Target, YheE from Bacillaceae: MITHFQQKEIDRSIPDGKWSISFFHNKKRCTGYYHKNGDITWVNAPEDHEEDIKAIVHDLMLYHVYEDHDPNH

Starting nanobody binder, numbered sequentially: QVQLVESGGGLVQAGGSLRLSCAASESLSSLRAMGWFRQAPGPEREFVATIYLINDRTYYRNSVKGRFTISRDNAKNTVYLQMNNMKPEDTAVYYCAASRIIFAKRDEDFAYWGQGTQVTVSS

All structures and binding effects described here were computed with a model, not measured.

## Variant 1

The first change, Ile102Ala, was in the binder's CDR3 loop. Ile102 had packed against target Tyr34 and Gly38 and formed a backbone hydrogen bond with target Lys36. With Ile102Ala, predicted binding came out stronger than for the starting design, making this the running best. Ala102 kept only the backbone bond, but binder Ile54 reached target Gly38 and binder Tyr59 hydrogen-bonded to target Glu67. The smaller side chain may have let these CDR2 residues settle closer.

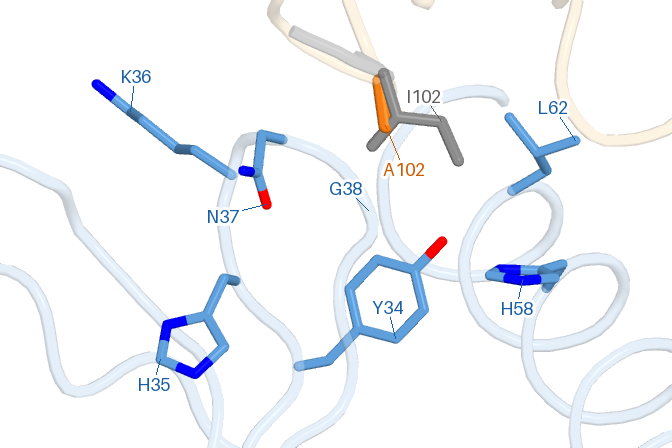
Ile102Ala near target Tyr34, Lys36 and Gly38, with the old side chain gray, the new one orange and target residues blue. The close-ups each come from a single predicted structure, whose polar contacts are dashed; the discussion ignores those that don't recur across predictions.

## Variant 2

Ala104Ser and Lys105Arg altered CDR3, where Ala104 had grazed target Tyr66 and Lys105 had packed against it and hydrogen-bonded to its backbone. With both changes, the modelled complex seemed more tightly bound, and they were retained. The binder shifted: Arg105 met target Pro71, while Ser104 made no lasting contact. Binder Phe103 left target Trp19 and Tyr34 for His58. The gain may reflect this repositioning, but neither change was isolated.

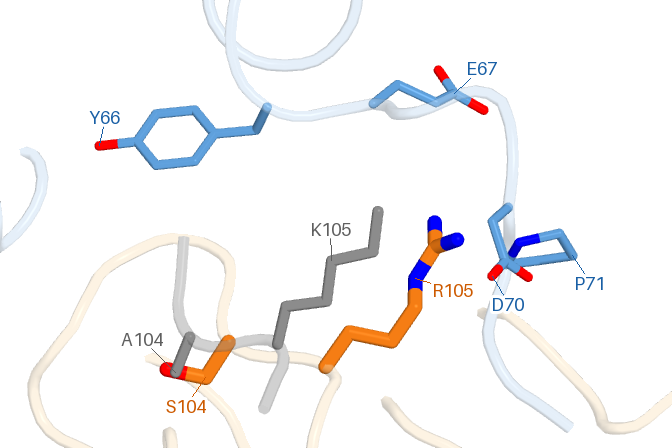
Ala104Ser and Lys105Arg beside target Tyr66, Asp70 and Pro71.

## Variant 3

Tyr52Val, Ile54Leu and Asn55Asp were combined in CDR2. Tyr52 had contacted target Leu62, Ile54 target Gly38 and His58, and Asn55 had hydrogen-bonded to target Asp59. When these were introduced, the predicted complex was far weaker, and they were dropped. No reliable binding arrangement emerged. Losing the aromatic ring or placing a negative charge beside target Asp59 could each have contributed.

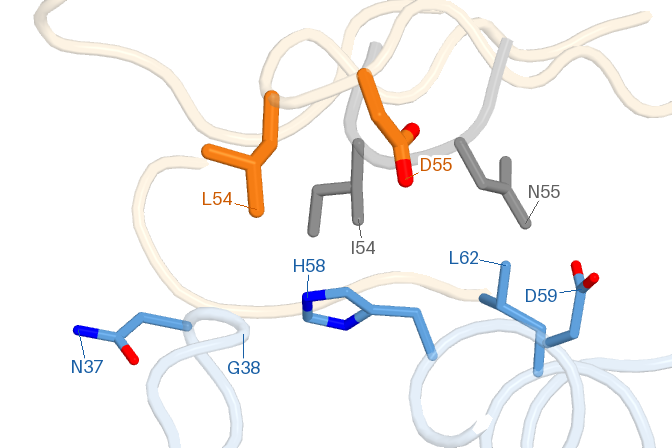
Ile54Leu and Asn55Asp near target His58, Asp59 and Leu62.

## Variant 4

Arg32His replaced a CDR1 arginine that had packed against target Asn37, hydrogen-bonded to its backbone and formed a salt bridge with target Asp39. The model estimated that Arg32His greatly diminished binding, so arginine stayed. The binder could not be placed with confidence. Histidine, shorter and mostly neutral, probably could not supply the same reach or charge.

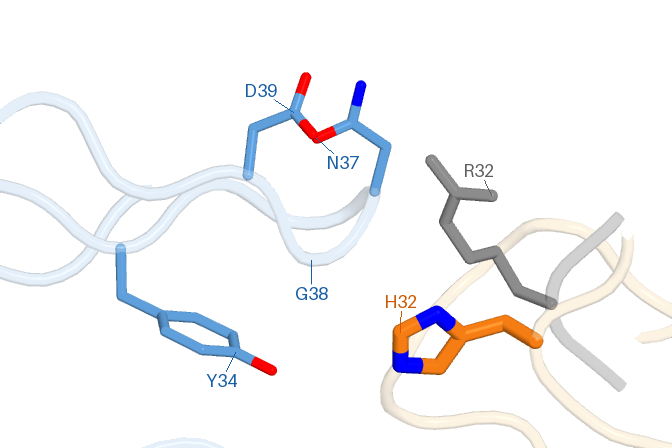
Arg32His near target Asn37 and Asp39.

## Variant 5

Tyr52Met replaced the CDR2 ring resting on target Leu62. In the prediction, it seemed to hurt binding severely and was discarded. No dependable complex was obtained. Methionine is also hydrophobic, so the tyrosine's flat, rigid shape or its hydroxyl may have mattered.

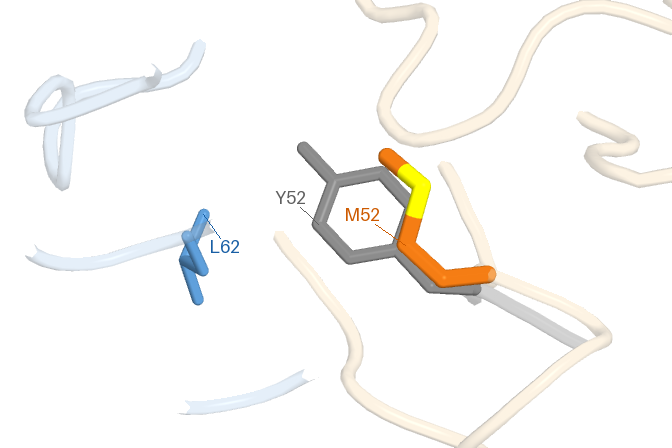
Tyr52Met beside target Leu62.

## Variant 6

Ala102Leu enlarged a CDR3 residue that had touched target Asn37 and shared a backbone bond with target Lys36. Predicted binding came out much weaker than for the running best, which was kept. The binder's position became uncertain. Leucine may have been crowded in this version of the loop, next to the bulky binder Phe103.

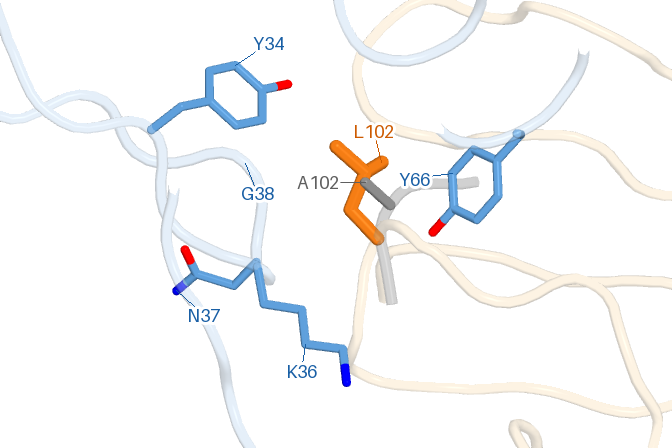
Ala102Leu near target Tyr34, Lys36 and Asn37.

## Variant 7

Ile54Val, Asn55Ile and Tyr59His altered CDR2. Ile54 had lain against target Gly38 and His58, while Asn55 and Tyr59 had hydrogen-bonded to target Asp59 and Glu67, respectively. The modelled complex seemed far more loosely bound, and the set was rejected. Val54 retained only target His58, Ile55 touched target His58 and Asp59, and binder His59 made no stable contact. Leaving two target carboxylates without these hydrogen bonds was a plausible cost.

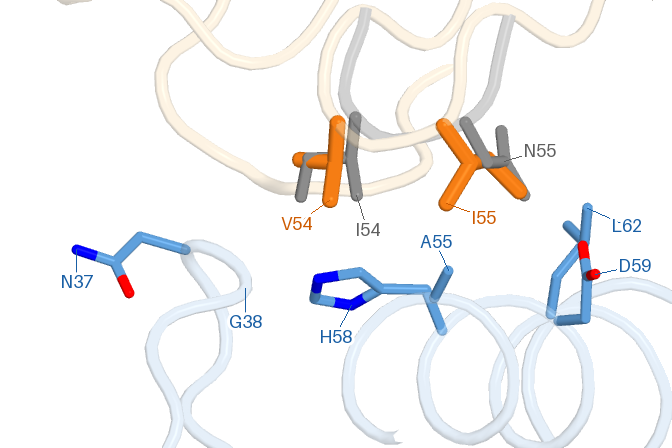
Ile54Val and Asn55Ile near target Gly38, His58 and Asp59.

## Variant 8

Ile101Val, Ala102Thr and Phe103Tyr changed consecutive CDR3 residues. Ile101 had contacted target Lys36, Ala102 target Lys36 and Asn37, and Phe103 target His58, Leu62 and Tyr66. When they were introduced, the predicted complex was much weaker, and none was kept. No trustworthy structure resulted. The added hydroxyls may have suited this partly hydrophobic surface poorly, though the individual effects were unresolved.

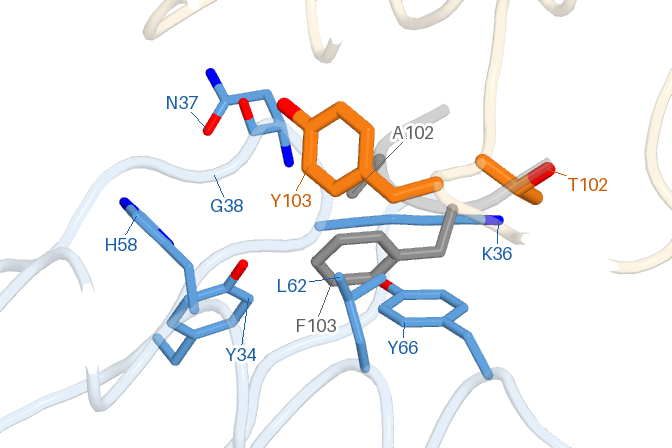
Ala102Thr and Phe103Tyr near target Lys36, His58, Leu62 and Tyr66.

## Variant 9

Tyr52Asp and Ile54Leu replaced CDR2 residues covering target Leu62, Gly38 and His58. The model estimated that the pair sharply diminished binding, and the running best stood. It found no convincing placement. Aspartate is a poor partner for a leucine surface and, like valine and methionine before it, lacked the ring at position 52.

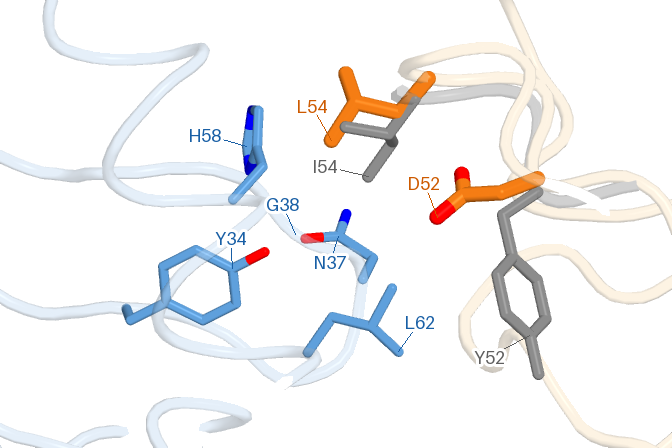
Tyr52Asp and Ile54Leu, overlaid on the earlier design's pose, near target Gly38, His58 and Leu62.

## Variant 10

Ile54Val, Asn55Val and Tyr59Asp in CDR2 accompanied Arg100Tyr in CDR3. The CDR2 residues had engaged target Gly38, His58, Asp59 and Glu67, while Arg100 had only brushed target Asn37. Together they seemed to hurt predicted binding badly and were set aside. Val54 and Tyr100 merely skimmed target Asn37, Val55 touched target His58, and binder Asp59 had no steady partner. The hydrogen bonds lost in variant 7 were again absent, and the new aspartate may have been repelled by target Glu67.

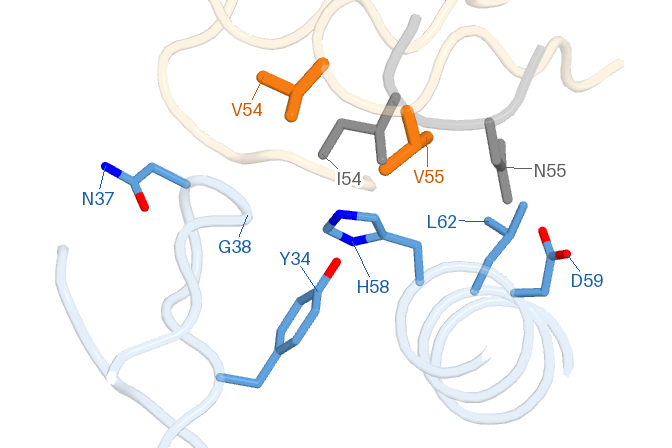
Ile54Val and Asn55Val near target Asn37, His58 and Asp59.

## Variant 11

Arg57His in CDR2 was combined with Ile101Leu and Phe103Tyr in CDR3. Arg57 had formed a salt bridge with target Asp59 and lain against target Leu62. Ile101 had touched target Lys36, and Phe103 target His58, Leu62 and Tyr66. Predicted binding came out far weaker than for the running best, so the changes were abandoned. The model gave no reliable arrangement. Loss of the salt bridge was one possible cause, as was Tyr103, shared with variant 8.

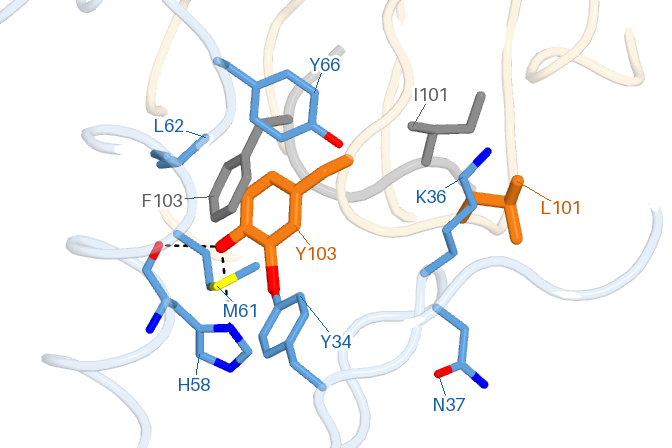
Ile101Leu and Phe103Tyr near target Lys36, His58, Leu62 and Tyr66.

## Variant 12

Arg100Lys, Ala102Leu, Phe103Pro and Ala111Leu all lay in CDR3. Arg100 had grazed target Asn37, Ala102 had contacted target Lys36 and Asn37, Phe103 had rested on target His58, Leu62 and Tyr66, and Ala111 had no steady partner. With these changes, the modelled complex seemed more tightly bound and became the running best.

Leu102 kept the backbone bond and packed against target Tyr34, Asn37, Gly38 and Leu62. Lys100 and Pro103 barely reached the target, and Leu111 made no steady contact. The binder shifted, bringing its Phe47, Thr50 and Tyr52 onto target Tyr66. Since Ala102Leu alone had been unfavorable, its benefit apparently depended on the accompanying changes, perhaps because proline freed space or reshaped the loop.

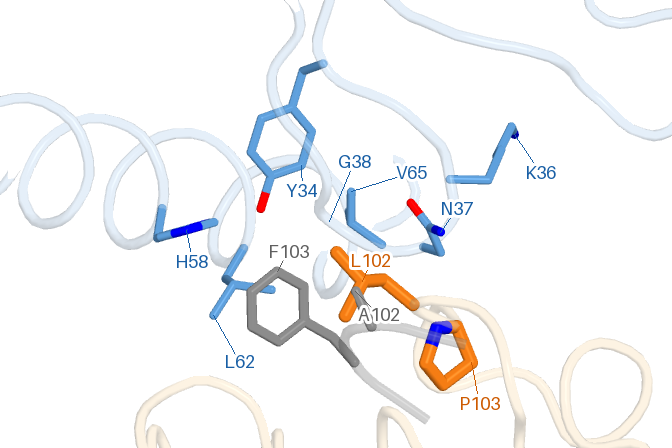
Ala102Leu and Phe103Pro near target Tyr34, Lys36, Leu62 and Val65.

## Variant 13

Ile101Leu, Arg106Lys and Phe110Tyr also altered CDR3. Ile101 had touched target Lys36, Arg106 had packed and formed a salt bridge with target Asp68, and Phe110 had made no lasting contact. When these were introduced, the predicted complex was tighter, and all were carried forward. Leu101 added target Asn37, Leu102 now packed against target Lys36, and Lys106 preserved the salt bridge, while Tyr110 still had no steady partner. A closer fit to this target loop may have helped, though no single change could be credited.

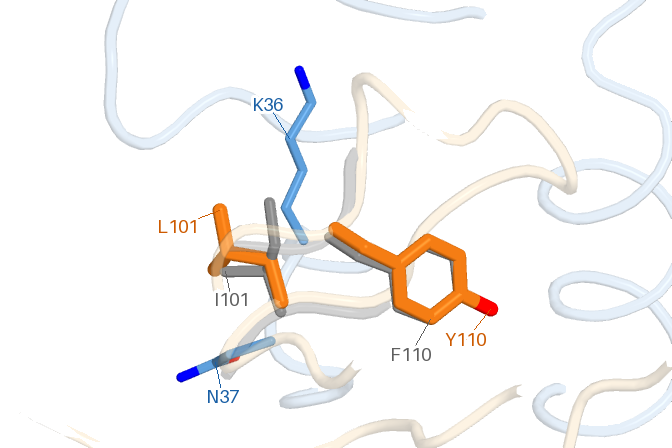
Ile101Leu and Phe110Tyr, shown with target Lys36 and Asn37.

## Variant 14

Ser104Thr added a methyl group to a CDR3 residue then touching target Asp68. The model estimated that it boosted binding, and it entered the running best. Thr104 packed against target Tyr66 as the binder shifted. Binder Phe47, Thr50 and Tyr52 left that ring, while binder Arg57 gained a salt bridge to target Glu67 and binder Tyr59 packed against the same glutamate. The methyl may have favored this arrangement by offering the ring a small nonpolar surface.

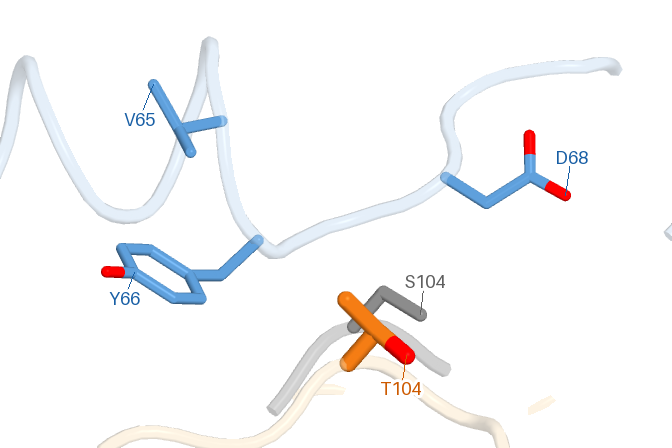
Ser104Thr near target Val65, Tyr66 and Asp68.

## Variant 15

Arg32Lys, Arg57Met, Tyr59Lys and Leu102Ile spanned all three CDRs. Arg32 had engaged target Asn37, Arg57 had formed salt bridges with target Asp59 and Glu67, and Tyr59 had contacted target Glu67 and Asp68. Leu102 had filled the surface between target Tyr34 and Tyr66. The combination seemed to hurt predicted binding greatly and was not retained.

Lys32 preserved its contacts and Ile102 kept the backbone bond, but Met57 could form neither salt bridge. As the binder moved, Lys59 met target Tyr66, and binder framework residue Asn62 lost its hydrogen bonds to target Asp70, Pro71 and His73. These polar losses probably outweighed the new contacts around target Tyr66.

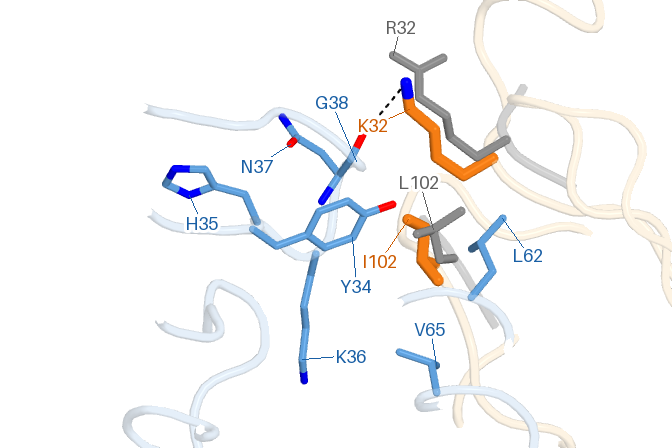
Arg32Lys and Leu102Ile near target Tyr34, Lys36, Asn37 and Leu62.

## Variant 16

Thr104Val and Arg105Lys changed CDR3 residues that had packed against target Tyr66, and against target Asp68 and His73, respectively. Predicted binding came out much weaker than for the running best, and both were rejected. No confident structure was available to explain this. The pair removed a hydroxyl and arginine's flat guanidinium group, either of which might have mattered.

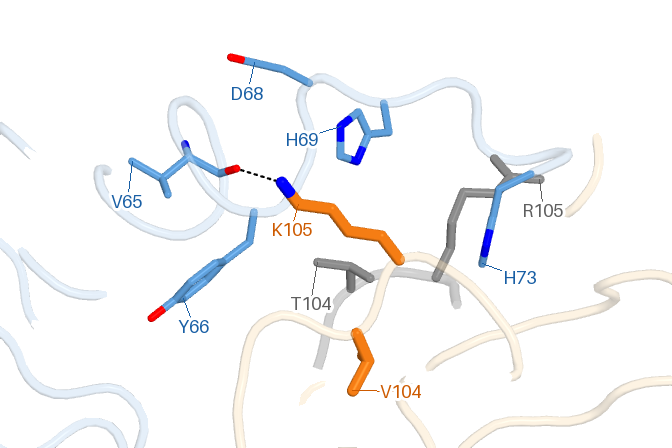
Thr104Val and Arg105Lys near target Tyr66, Asp68 and His73.

## Variant 17

Thr104Ile altered only the CDR3 residue resting on target Tyr66. The modelled complex seemed far more loosely bound, so threonine stayed. The binder had no well-defined placement. Isoleucine may have been too large or, like valine, missed a hydroxyl useful to this version of the loop.

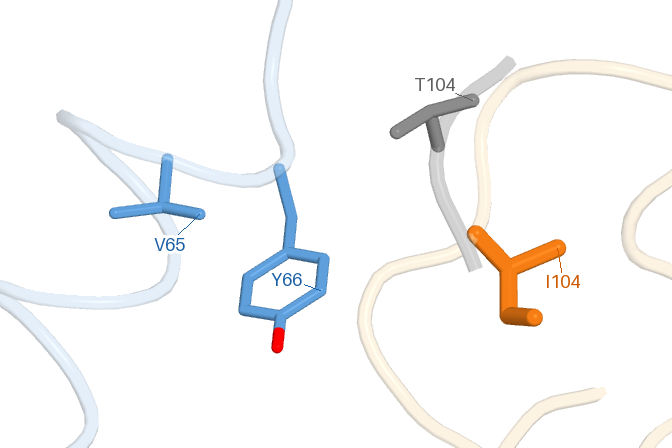
Thr104Ile, overlaid on the earlier design's pose, beside target Val65 and Tyr66.

## Overall best design

Variant 14 was the overall best, with a confidently modelled interface and much stronger predicted binding than the start. It carried Arg100Lys, Ile101Leu, Ile102Leu, Phe103Pro, Ala104Thr, Lys105Arg, Arg106Lys, Phe110Tyr and Ala111Leu, all in CDR3.

Final sequence: QVQLVESGGGLVQAGGSLRLSCAASESLSSLRAMGWFRQAPGPEREFVATIYLINDRTYYRNSVKGRFTISRDNAKNTVYLQMNNMKPEDTAVYYCAASKLLPTRKDEDYLYWGQGTQVTVSS

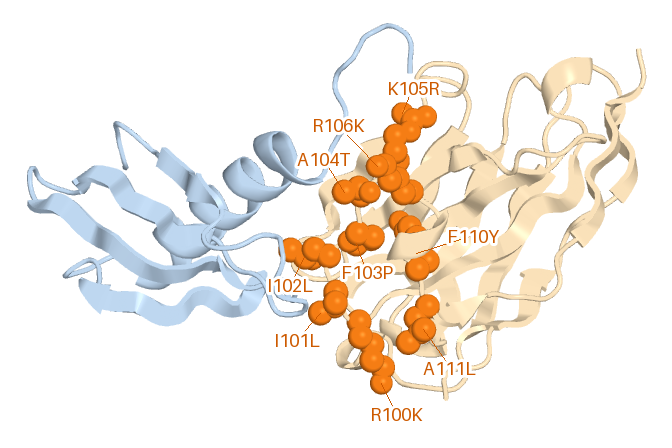
The whole final complex, with the target pale blue, the binder pale orange and side chains differing from the start as orange spheres.

## What the predictions favored

At the target's Lys36–Asn37 loop, the predictions favored binder Arg32, Leu101 and a backbone hydrogen bond from position 102. Leucine at 102 covered the surface from target Tyr34 to Leu62 and Tyr66, but was favored only in the loop carrying Pro103. Target Leu62 also suited the ring of binder Tyr52, target His58 the hydrophobic Ile54, and target Tyr66 the small Thr104.

The acidic target residues Asp59, Glu67 and Asp68 were best met by hydrogen-bond donors and positive charge, supplied by binder Asn55, Arg57, Tyr59 and Arg105. Binder Asn62 held the backbone of the target's tail.

The clearest changes to avoid, each tested alone, were histidine at binder position 32, methionine at 52, isoleucine at 104, and leucine at 102 in the loop carrying Phe103. Combined changes also argued, less directly, against adding acidic residues to CDR2 or removing its polar contacts.